The target is a DUF7352 domain-containing protein from a Bacteroidales bacterium, possibly one domain of it.

Target sequence: MKKIYKYTLQIEDKQTLKLPEGSKILSVAEQNNSIVLYALVNTATENVEHVSILIHGTGHPADDVEDYTFLGTVKLYGGDLMFHVFYKKI

Starting antibody Fv, numbered sequentially along each chain: VH: EVQLLESGGGVVQPGGSLRLSCAASGFEFDDYENNWVRQAPGRGLEWVSAIINEEDGTYYADSVKGRFTISRDNSKNTLYLQMNSLRAEDTAVYYCAKFALYDNSSNSDGDRDYWGQGTLVTVSS VL: DIVMTQSPLSLPVTPGEPASISCRSSQSLVGRDGTNFVDWYLQKPGQSPQLLIYLSRNRASGVPDRFSGSGSGTDFTLKISRVEAEDVGVYYCMQDFSMRLTFGQGTRLEIK

All structures and effects described here come from computation, and none has been measured in an experiment.

The first design carries heavy N53E, in CDR-H2, where Asn53 rests against the target's Tyr5. The prediction puts it level with the starting antibody, which remains the reference. Glu53 keeps the Tyr5 contact, heavy Glu55 loses its own, and heavy Asp103 gains a salt bridge to target Lys14. These shifts may simply offset one another.

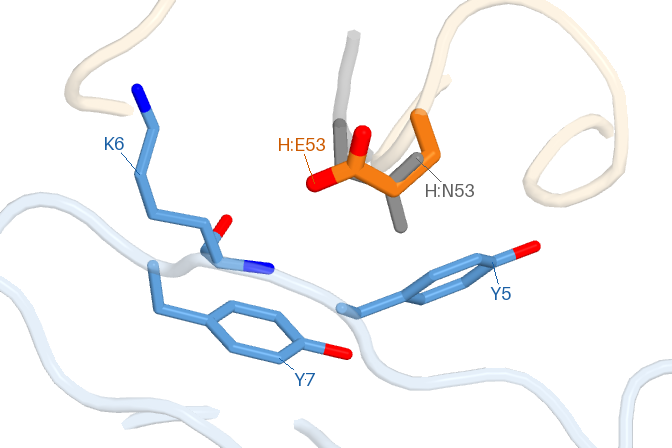
Heavy N53E beside target Tyr5, Lys6 and Tyr7, with the old side chain in gray, the new one in orange and target residues in blue. Throughout, dashed lines are the polar contacts of just the one model drawn; the description keeps to bonds found in a majority of the models.

Next is heavy D103A + light M99Y. Asp103, in CDR-H3, only grazes target Lys14, while Met99, in CDR-L3, lies against target Lys18 and Val48. This design is predicted to bind more tightly and becomes the reference. Ala103 stays marginal, and Tyr99 covers the same residues as the methionine. Light Phe97 gains contact with target His50, including a backbone hydrogen bond, while heavy Asn53 leaves Tyr5. The aromatic ring may seat CDR-L3 better, but the two substitutions cannot be credited separately.

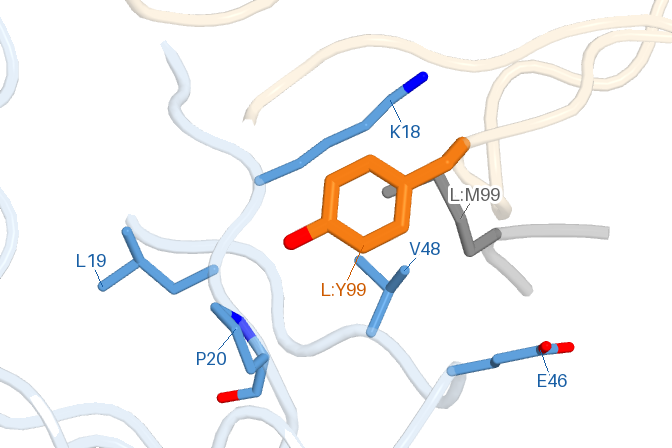
Light M99Y with target Lys18, Leu19, Pro20, Glu46 and Val48.

Light G31V replaces a CDR-L1 glycine that just brushes the target's C-terminal Ile90. It comes out ahead in the prediction and is carried forward. Val31 fits against both His50 and Ile90, and light Phe37 reaches target Thr16. Light Arg32 loses its salt bridge to target Glu49, but also moves away from the like-charged Lys89. The likely benefit is a compact hydrophobic side chain covering surface that glycine leaves open.

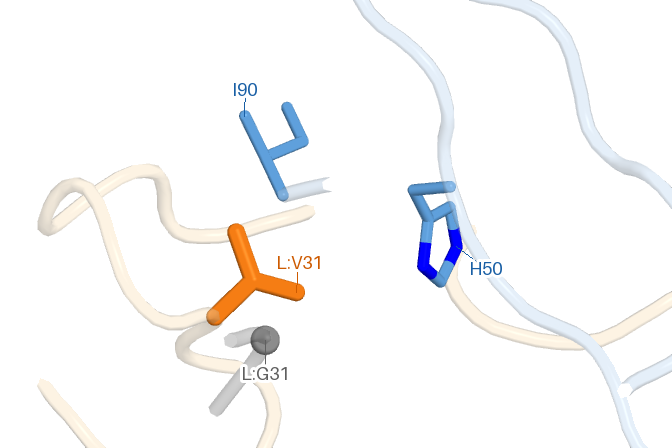
Light G31V with target His50 and Ile90.

Heavy N53T + G57S alters two CDR-H2 positions: Asn53, which touches target Tyr5 in the current reference, and Gly57, which has no steady partner. Predicted binding is essentially unchanged, and neither is kept. Thr53 shifts to target Tyr7 and Ser57 only skims Tyr5, so the pair seems to add little buried surface.

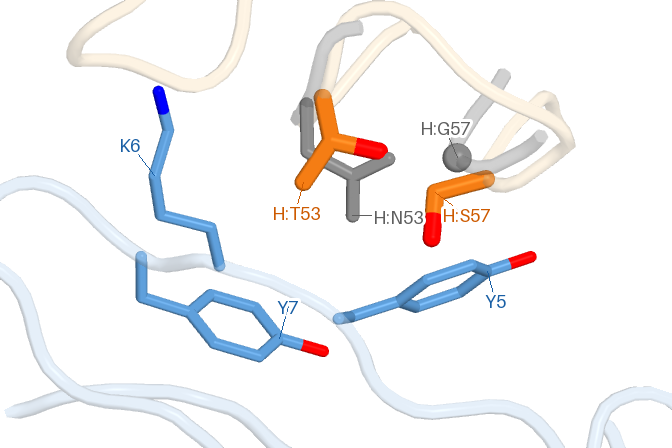
Heavy N53T + G57S near target Tyr5, Lys6 and Tyr7.

Light S98A removes the hydroxyl from a CDR-L3 serine whose backbone hydrogen-bonds to target Lys18. The design ties with the reference in the prediction and is set aside. Ala98 makes the same bond, and heavy Asn104 picks up target Asp13. A main-chain interaction needs no hydroxyl, which probably explains the tolerance.

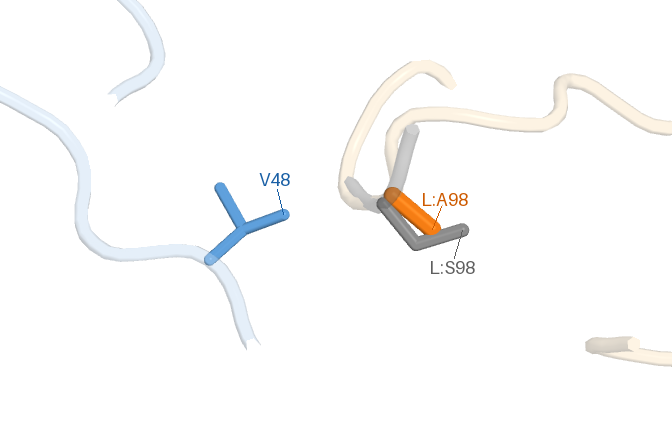
Light S98A near target Val48.

In heavy S105R + light D33Y, the old CDR-H3 serine is in faint contact with target Asp13, and the CDR-L1 aspartate lies against target Ile90. The pair is predicted to bind more weakly and is dropped. Arg105 finds no stable partner, while Tyr33 touches Lys88 as well as Ile90. Both substitutions make the binder more positive, which might be unwelcome near target lysines, but the contacts do not identify the cause.

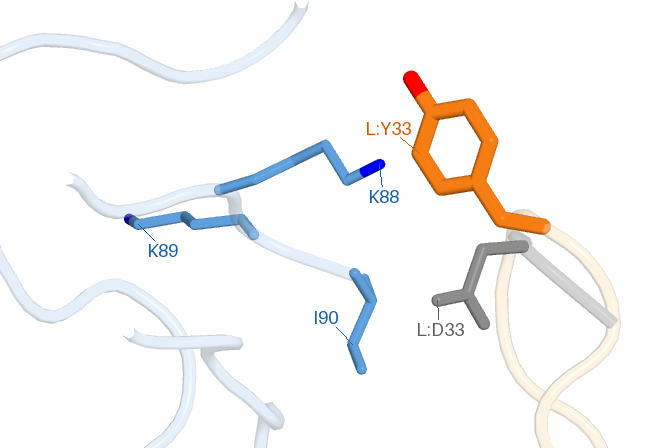
Light D33Y with target Lys88, Lys89 and Ile90.

Light F37M + L101Y changes Phe37 of CDR-L1, which spans target Thr16 and His50, and Leu101 of CDR-L3, which hardly reaches target Lys18. The design falls far behind in the prediction, so the reference stands. Met37 keeps His50 but loses Thr16. Tyr101 hydrogen-bonds to Lys18, and heavy Asn104 forms a main-chain bond with target Lys14. Losing the flat ring or crowding the interface with tyrosine could each outweigh those new bonds.

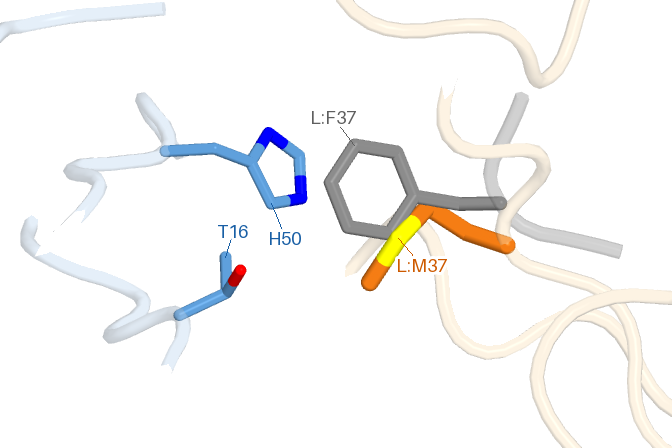
Light F37M with target Thr16 and His50.

Heavy A103T revisits CDR-H3, where Ala103 sits at the fringe of target Glu12 and Lys14. It makes no real difference to predicted binding, and alanine stays. Thr103 hydrogen-bonds to the Lys14 backbone, and heavy Asp56 takes over from Glu55 against target Tyr5. A hydrogen bond at the rim may do little more than replace one to water.

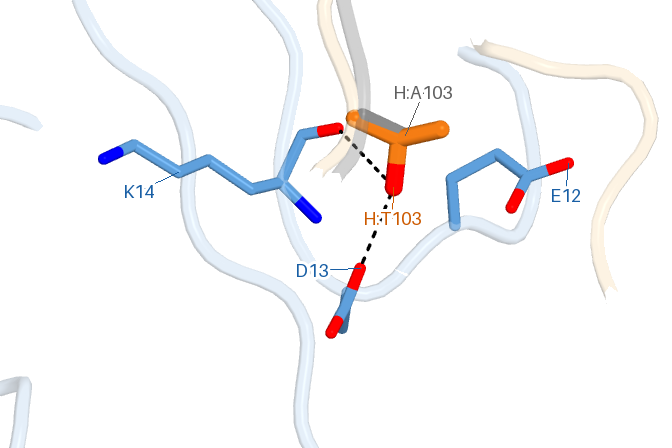
Heavy A103T with target Glu12, Asp13 and Lys14.

Heavy D31N + N53D moves a negative charge from CDR-H1 to CDR-H2. Asp31 lightly touches target Thr8 and Gln10, and Asn53 rests on Tyr5. The result is a predicted draw, leaving the reference in place. Asn31 settles against Gln10 and Asp53 hydrogen-bonds to Thr8, while heavy Leu101 loses Gln10. This looks like an exchange of comparable contacts.

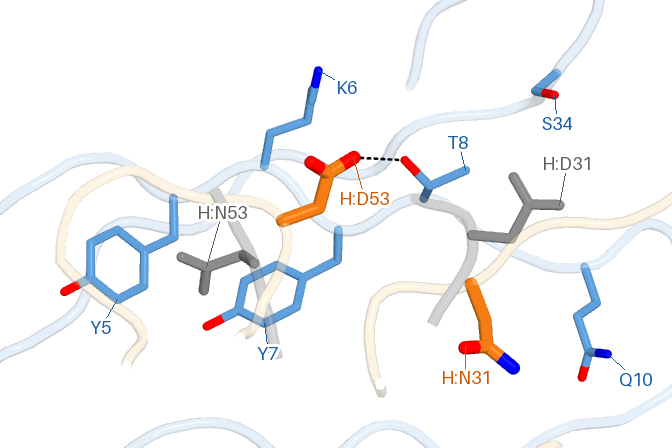
Heavy D31N + N53D with target Tyr5, Tyr7, Thr8 and Gln10.

Heavy N53H + N107E again replaces the asparagine beside target Tyr5, together with a CDR-H3 asparagine that grazes target Glu12. Predicted binding is about the same, and the pair is not retained. His53 contacts Tyr5 and Tyr7 and hydrogen-bonds to the latter, while Glu107 has no lasting partner. Heavy Asp56 replaces Glu55 at Tyr5, and heavy Leu101 loses Gln10. Position 53 appears to accept varied polar side chains without favoring any.

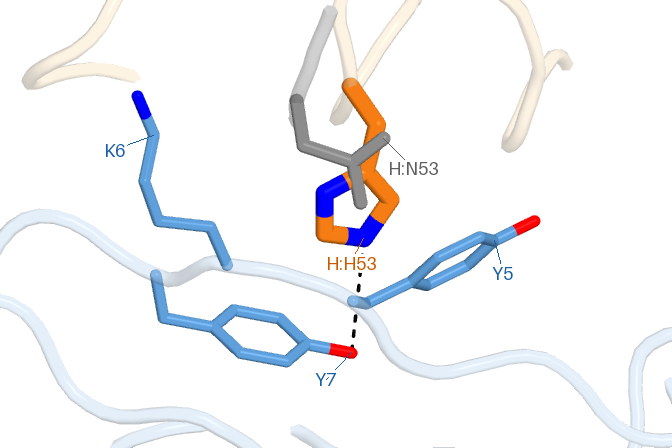
Heavy N53H with target Tyr5, Lys6 and Tyr7.

Heavy I52M + light F97L pairs a CDR-H2 isoleucine that makes no steady target contact with the CDR-L3 phenylalanine that lies on target His50 and bonds to it through the backbone. This design is predicted to bind much more weakly and is discarded. Met52 still has no partner and Leu97 keeps both interactions, but light Val31 loses His50 and heavy Glu55 loses Tyr5. The ring may organize the packing around His50, or Ile52 may support its own loop; the design cannot distinguish these.

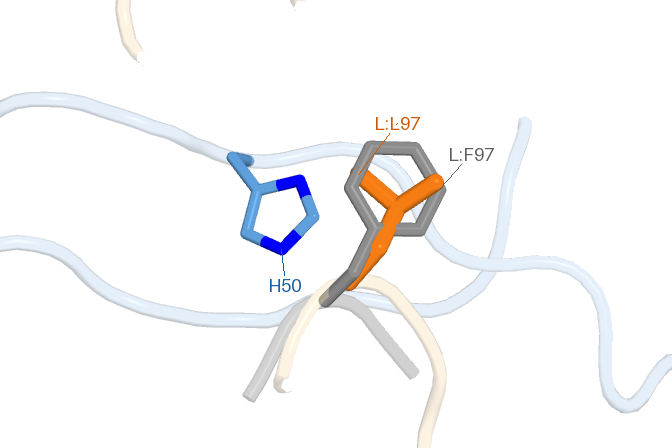
Light F97L with target His50.

Light Y99E puts an acid in place of the tyrosine covering target Lys18, Glu46 and Val48. It comes out behind in the prediction, and tyrosine is retained. Glu99 forms a salt bridge with Lys18 and still touches Val48, but the Glu46 contact goes, as does that of heavy Glu55 with Tyr5. Lys18 already has acidic partners in heavy Glu33 and light Asp96 from the starting design. Another probably cannot repay the lost ring, especially near the negative Glu46.

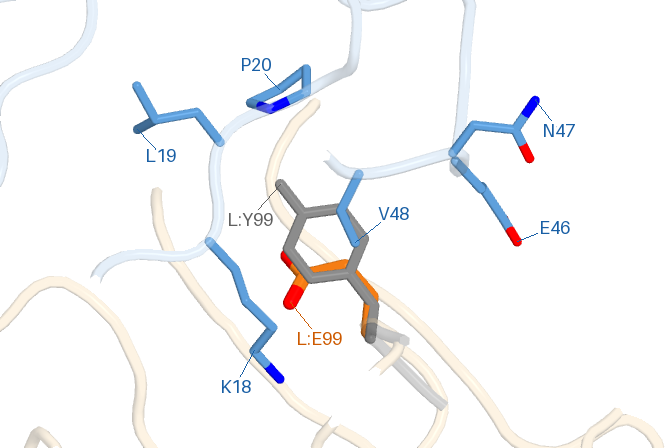
Light Y99E with target Lys18, Pro20, Glu46 and Val48.

Heavy D31N now appears alone, neutralizing the aspartate at the edge of target Thr8 and Gln10. The prediction does not separate it from the reference, which is unchanged. Asn31 is just as peripheral. Heavy Tyr102 gains contacts with target Thr8 and Leu9, including a bond to the Thr8 backbone, as heavy Leu101 leaves Gln10. The charge at position 31 seems to matter little.

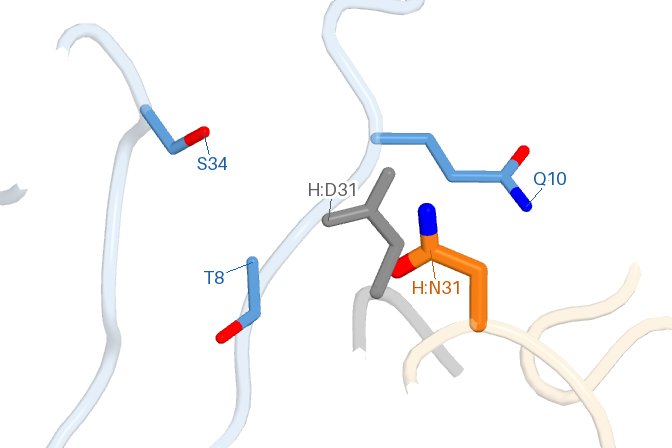
Heavy D31N with target Thr8, Gln10 and Ser34.

Heavy D31N + light D96N neutralizes the same peripheral aspartate along with the CDR-L3 aspartate that forms a salt bridge to target Lys18. Predicted binding holds steady, and the pair is not adopted. Asn31 skims Thr8, and Asn96 hydrogen-bonds to Lys18. A neutral polar partner apparently serves the lysine about as well here.

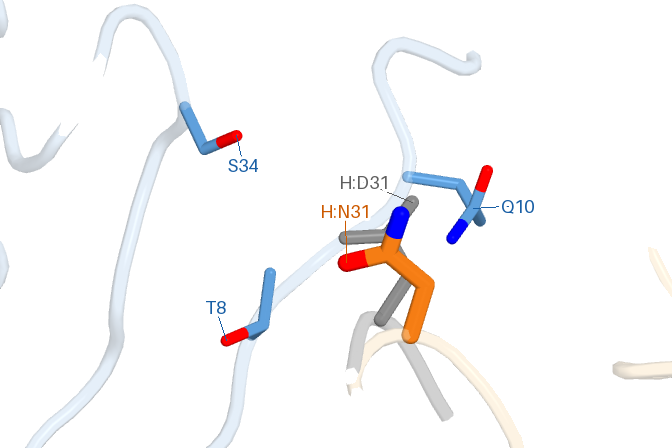
Heavy D31N, from the pair with light D96N, near target Thr8, Gln10 and Ser34.

Light F97Y + S98T modifies neighbors in CDR-L3 whose backbones bond to target His50 and Lys18, respectively, with Phe97 also lying against His50. The design is neither ahead nor behind in the prediction and goes no further. Tyr97 and Thr98 preserve all these interactions, though heavy Leu101 loses Gln10. Keeping the ring and the main-chain bonds is probably enough to maintain the fit.

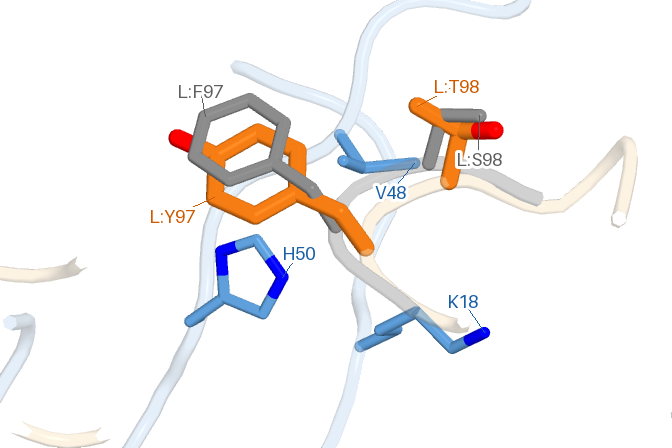
Light F97Y + S98T with target Lys18, Val48 and His50.

Heavy A103H enlarges the alanine that borders target Glu12 and Lys14. No clear change in binding is predicted, so Ala103 remains. His103 makes only glancing contact with target Gln15. As with threonine, the extra atoms seem to find little to bury.

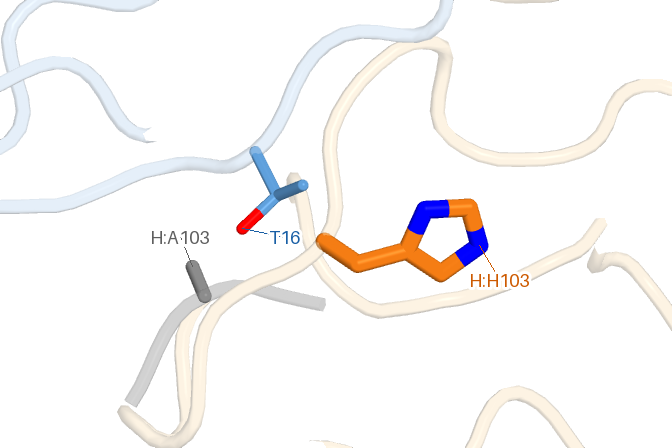
Heavy A103H near target Thr16, with the old binder laid onto the new pose.

Heavy G57L gives a side chain to the CDR-H2 glycine that has no steady target contact. The design is predicted to bind more tightly and takes over as the reference. Leu57 nestles against target Tyr5, Pro20 and Thr43. Heavy Tyr102 also gains Thr8 and Leu9 as Leu101 leaves Gln10, but that shift brought no benefit with D31N alone. The likelier reason is that leucine covers a largely nonpolar patch that the smaller serine scarcely reached.

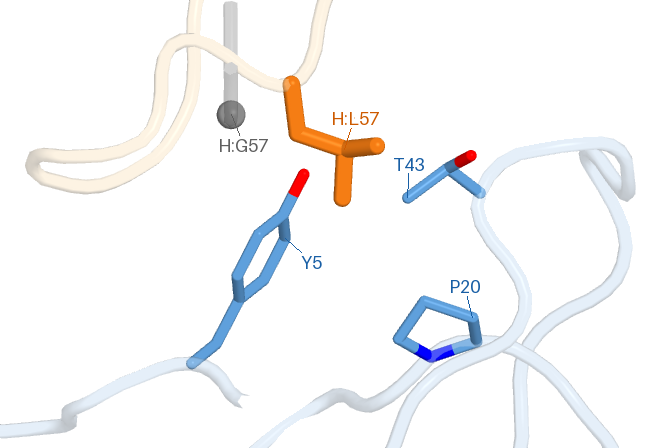
Heavy G57L with target Tyr5, Pro20 and Thr43.

Heavy D31N + Y102T combines Asp31, now without a steady partner, and Tyr102 of CDR-H3, which hydrogen-bonds to the target's Thr8 backbone and touches Thr8, Leu9, Gln10, Gln15 and Leu17. It comes out ahead in the prediction and becomes the reference. Asn31 rests on Thr8. Thr102 hydrogen-bonds to Gln10 and Gln15 and lies along Gln15, Thr16 and Leu17. Heavy Leu101 reaches target Tyr7, and heavy Asn104 and Ser106 bond to Gln10 and Glu12, respectively. The smaller residue may let the whole loop settle closer. The earlier neutral result for D31N points toward Y102T, although that substitution is never tested alone.

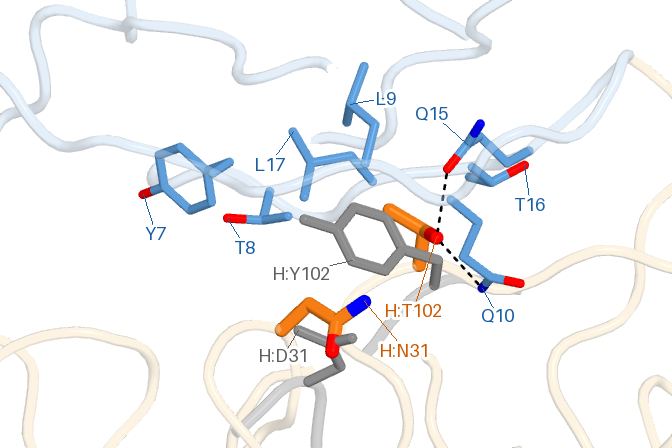
Heavy Y102T + D31N with target Tyr7, Thr8, Gln10, Gln15, Thr16 and Leu17.

This last design is the best overall, carrying heavy D31N + G57L + Y102T + D103A and light G31V + M99Y. It is predicted to bind much more tightly than the starting antibody, with a confidently modelled interface.

Final sequence: VH: EVQLLESGGGVVQPGGSLRLSCAASGFEFDNYENNWVRQAPGRGLEWVSAIINEEDLTYYADSVKGRFTISRDNSKNTLYLQMNSLRAEDTAVYYCAKFALTANSSNSDGDRDYWGQGTLVTVSS VL: DIVMTQSPLSLPVTPGEPASISCRSSQSLVVRDGTNFVDWYLQKPGQSPQLLIYLSRNRASGVPDRFSGSGSGTDFTLKISRVEAEDVGVYYCMQDFSYRLTFGQGTRLEIK

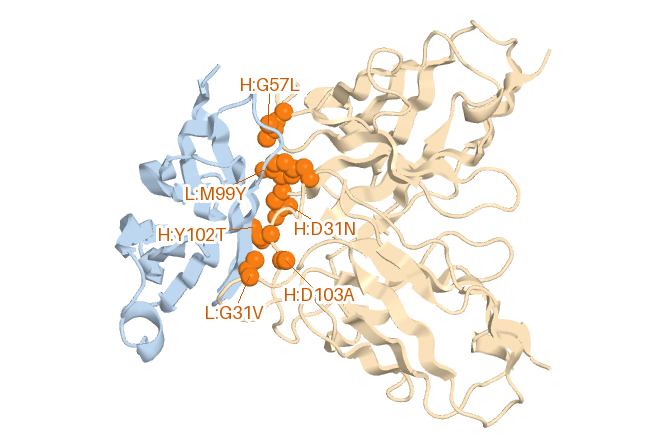
The final complex, with the target in pale blue, the binder in pale orange and side chains that differ from the start as orange spheres.

Against this target, the predictions favor hydrophobic cover of its strands and C-terminus. The clearest gains put leucine at heavy 57, over Tyr5 and Pro20, and valine at light 31, between His50 and Ile90. Light 99 does better with tyrosine than glutamate across Lys18 and Val48. Aromatic rings at light 37 and 97, beside His50, look worth keeping, though the designs that remove them also carry other substitutions.

Polar contacts complete the modelled interface. The CDR-L3 backbone bonds to target Lys18 and His50. Heavy Glu33 and light Asp96 pair with Lys18, with asparagine tolerated at 96, and heavy Lys65 and light Arg100 pair with Glu46. Near target Gln10 and Gln15, the favored design has a small polar threonine at heavy 102, supported by hydrogen bonds from heavy Asn104 and Ser106.

Heavy 31, 53 and 103 and light 98 tolerate several side chains, with no demonstrated benefit from any one alone. The predictions argue against giving up ring packing for an extra salt bridge or hydrogen bond, and, less certainly, against adding bulk and positive charge at heavy 105 and light 33 together.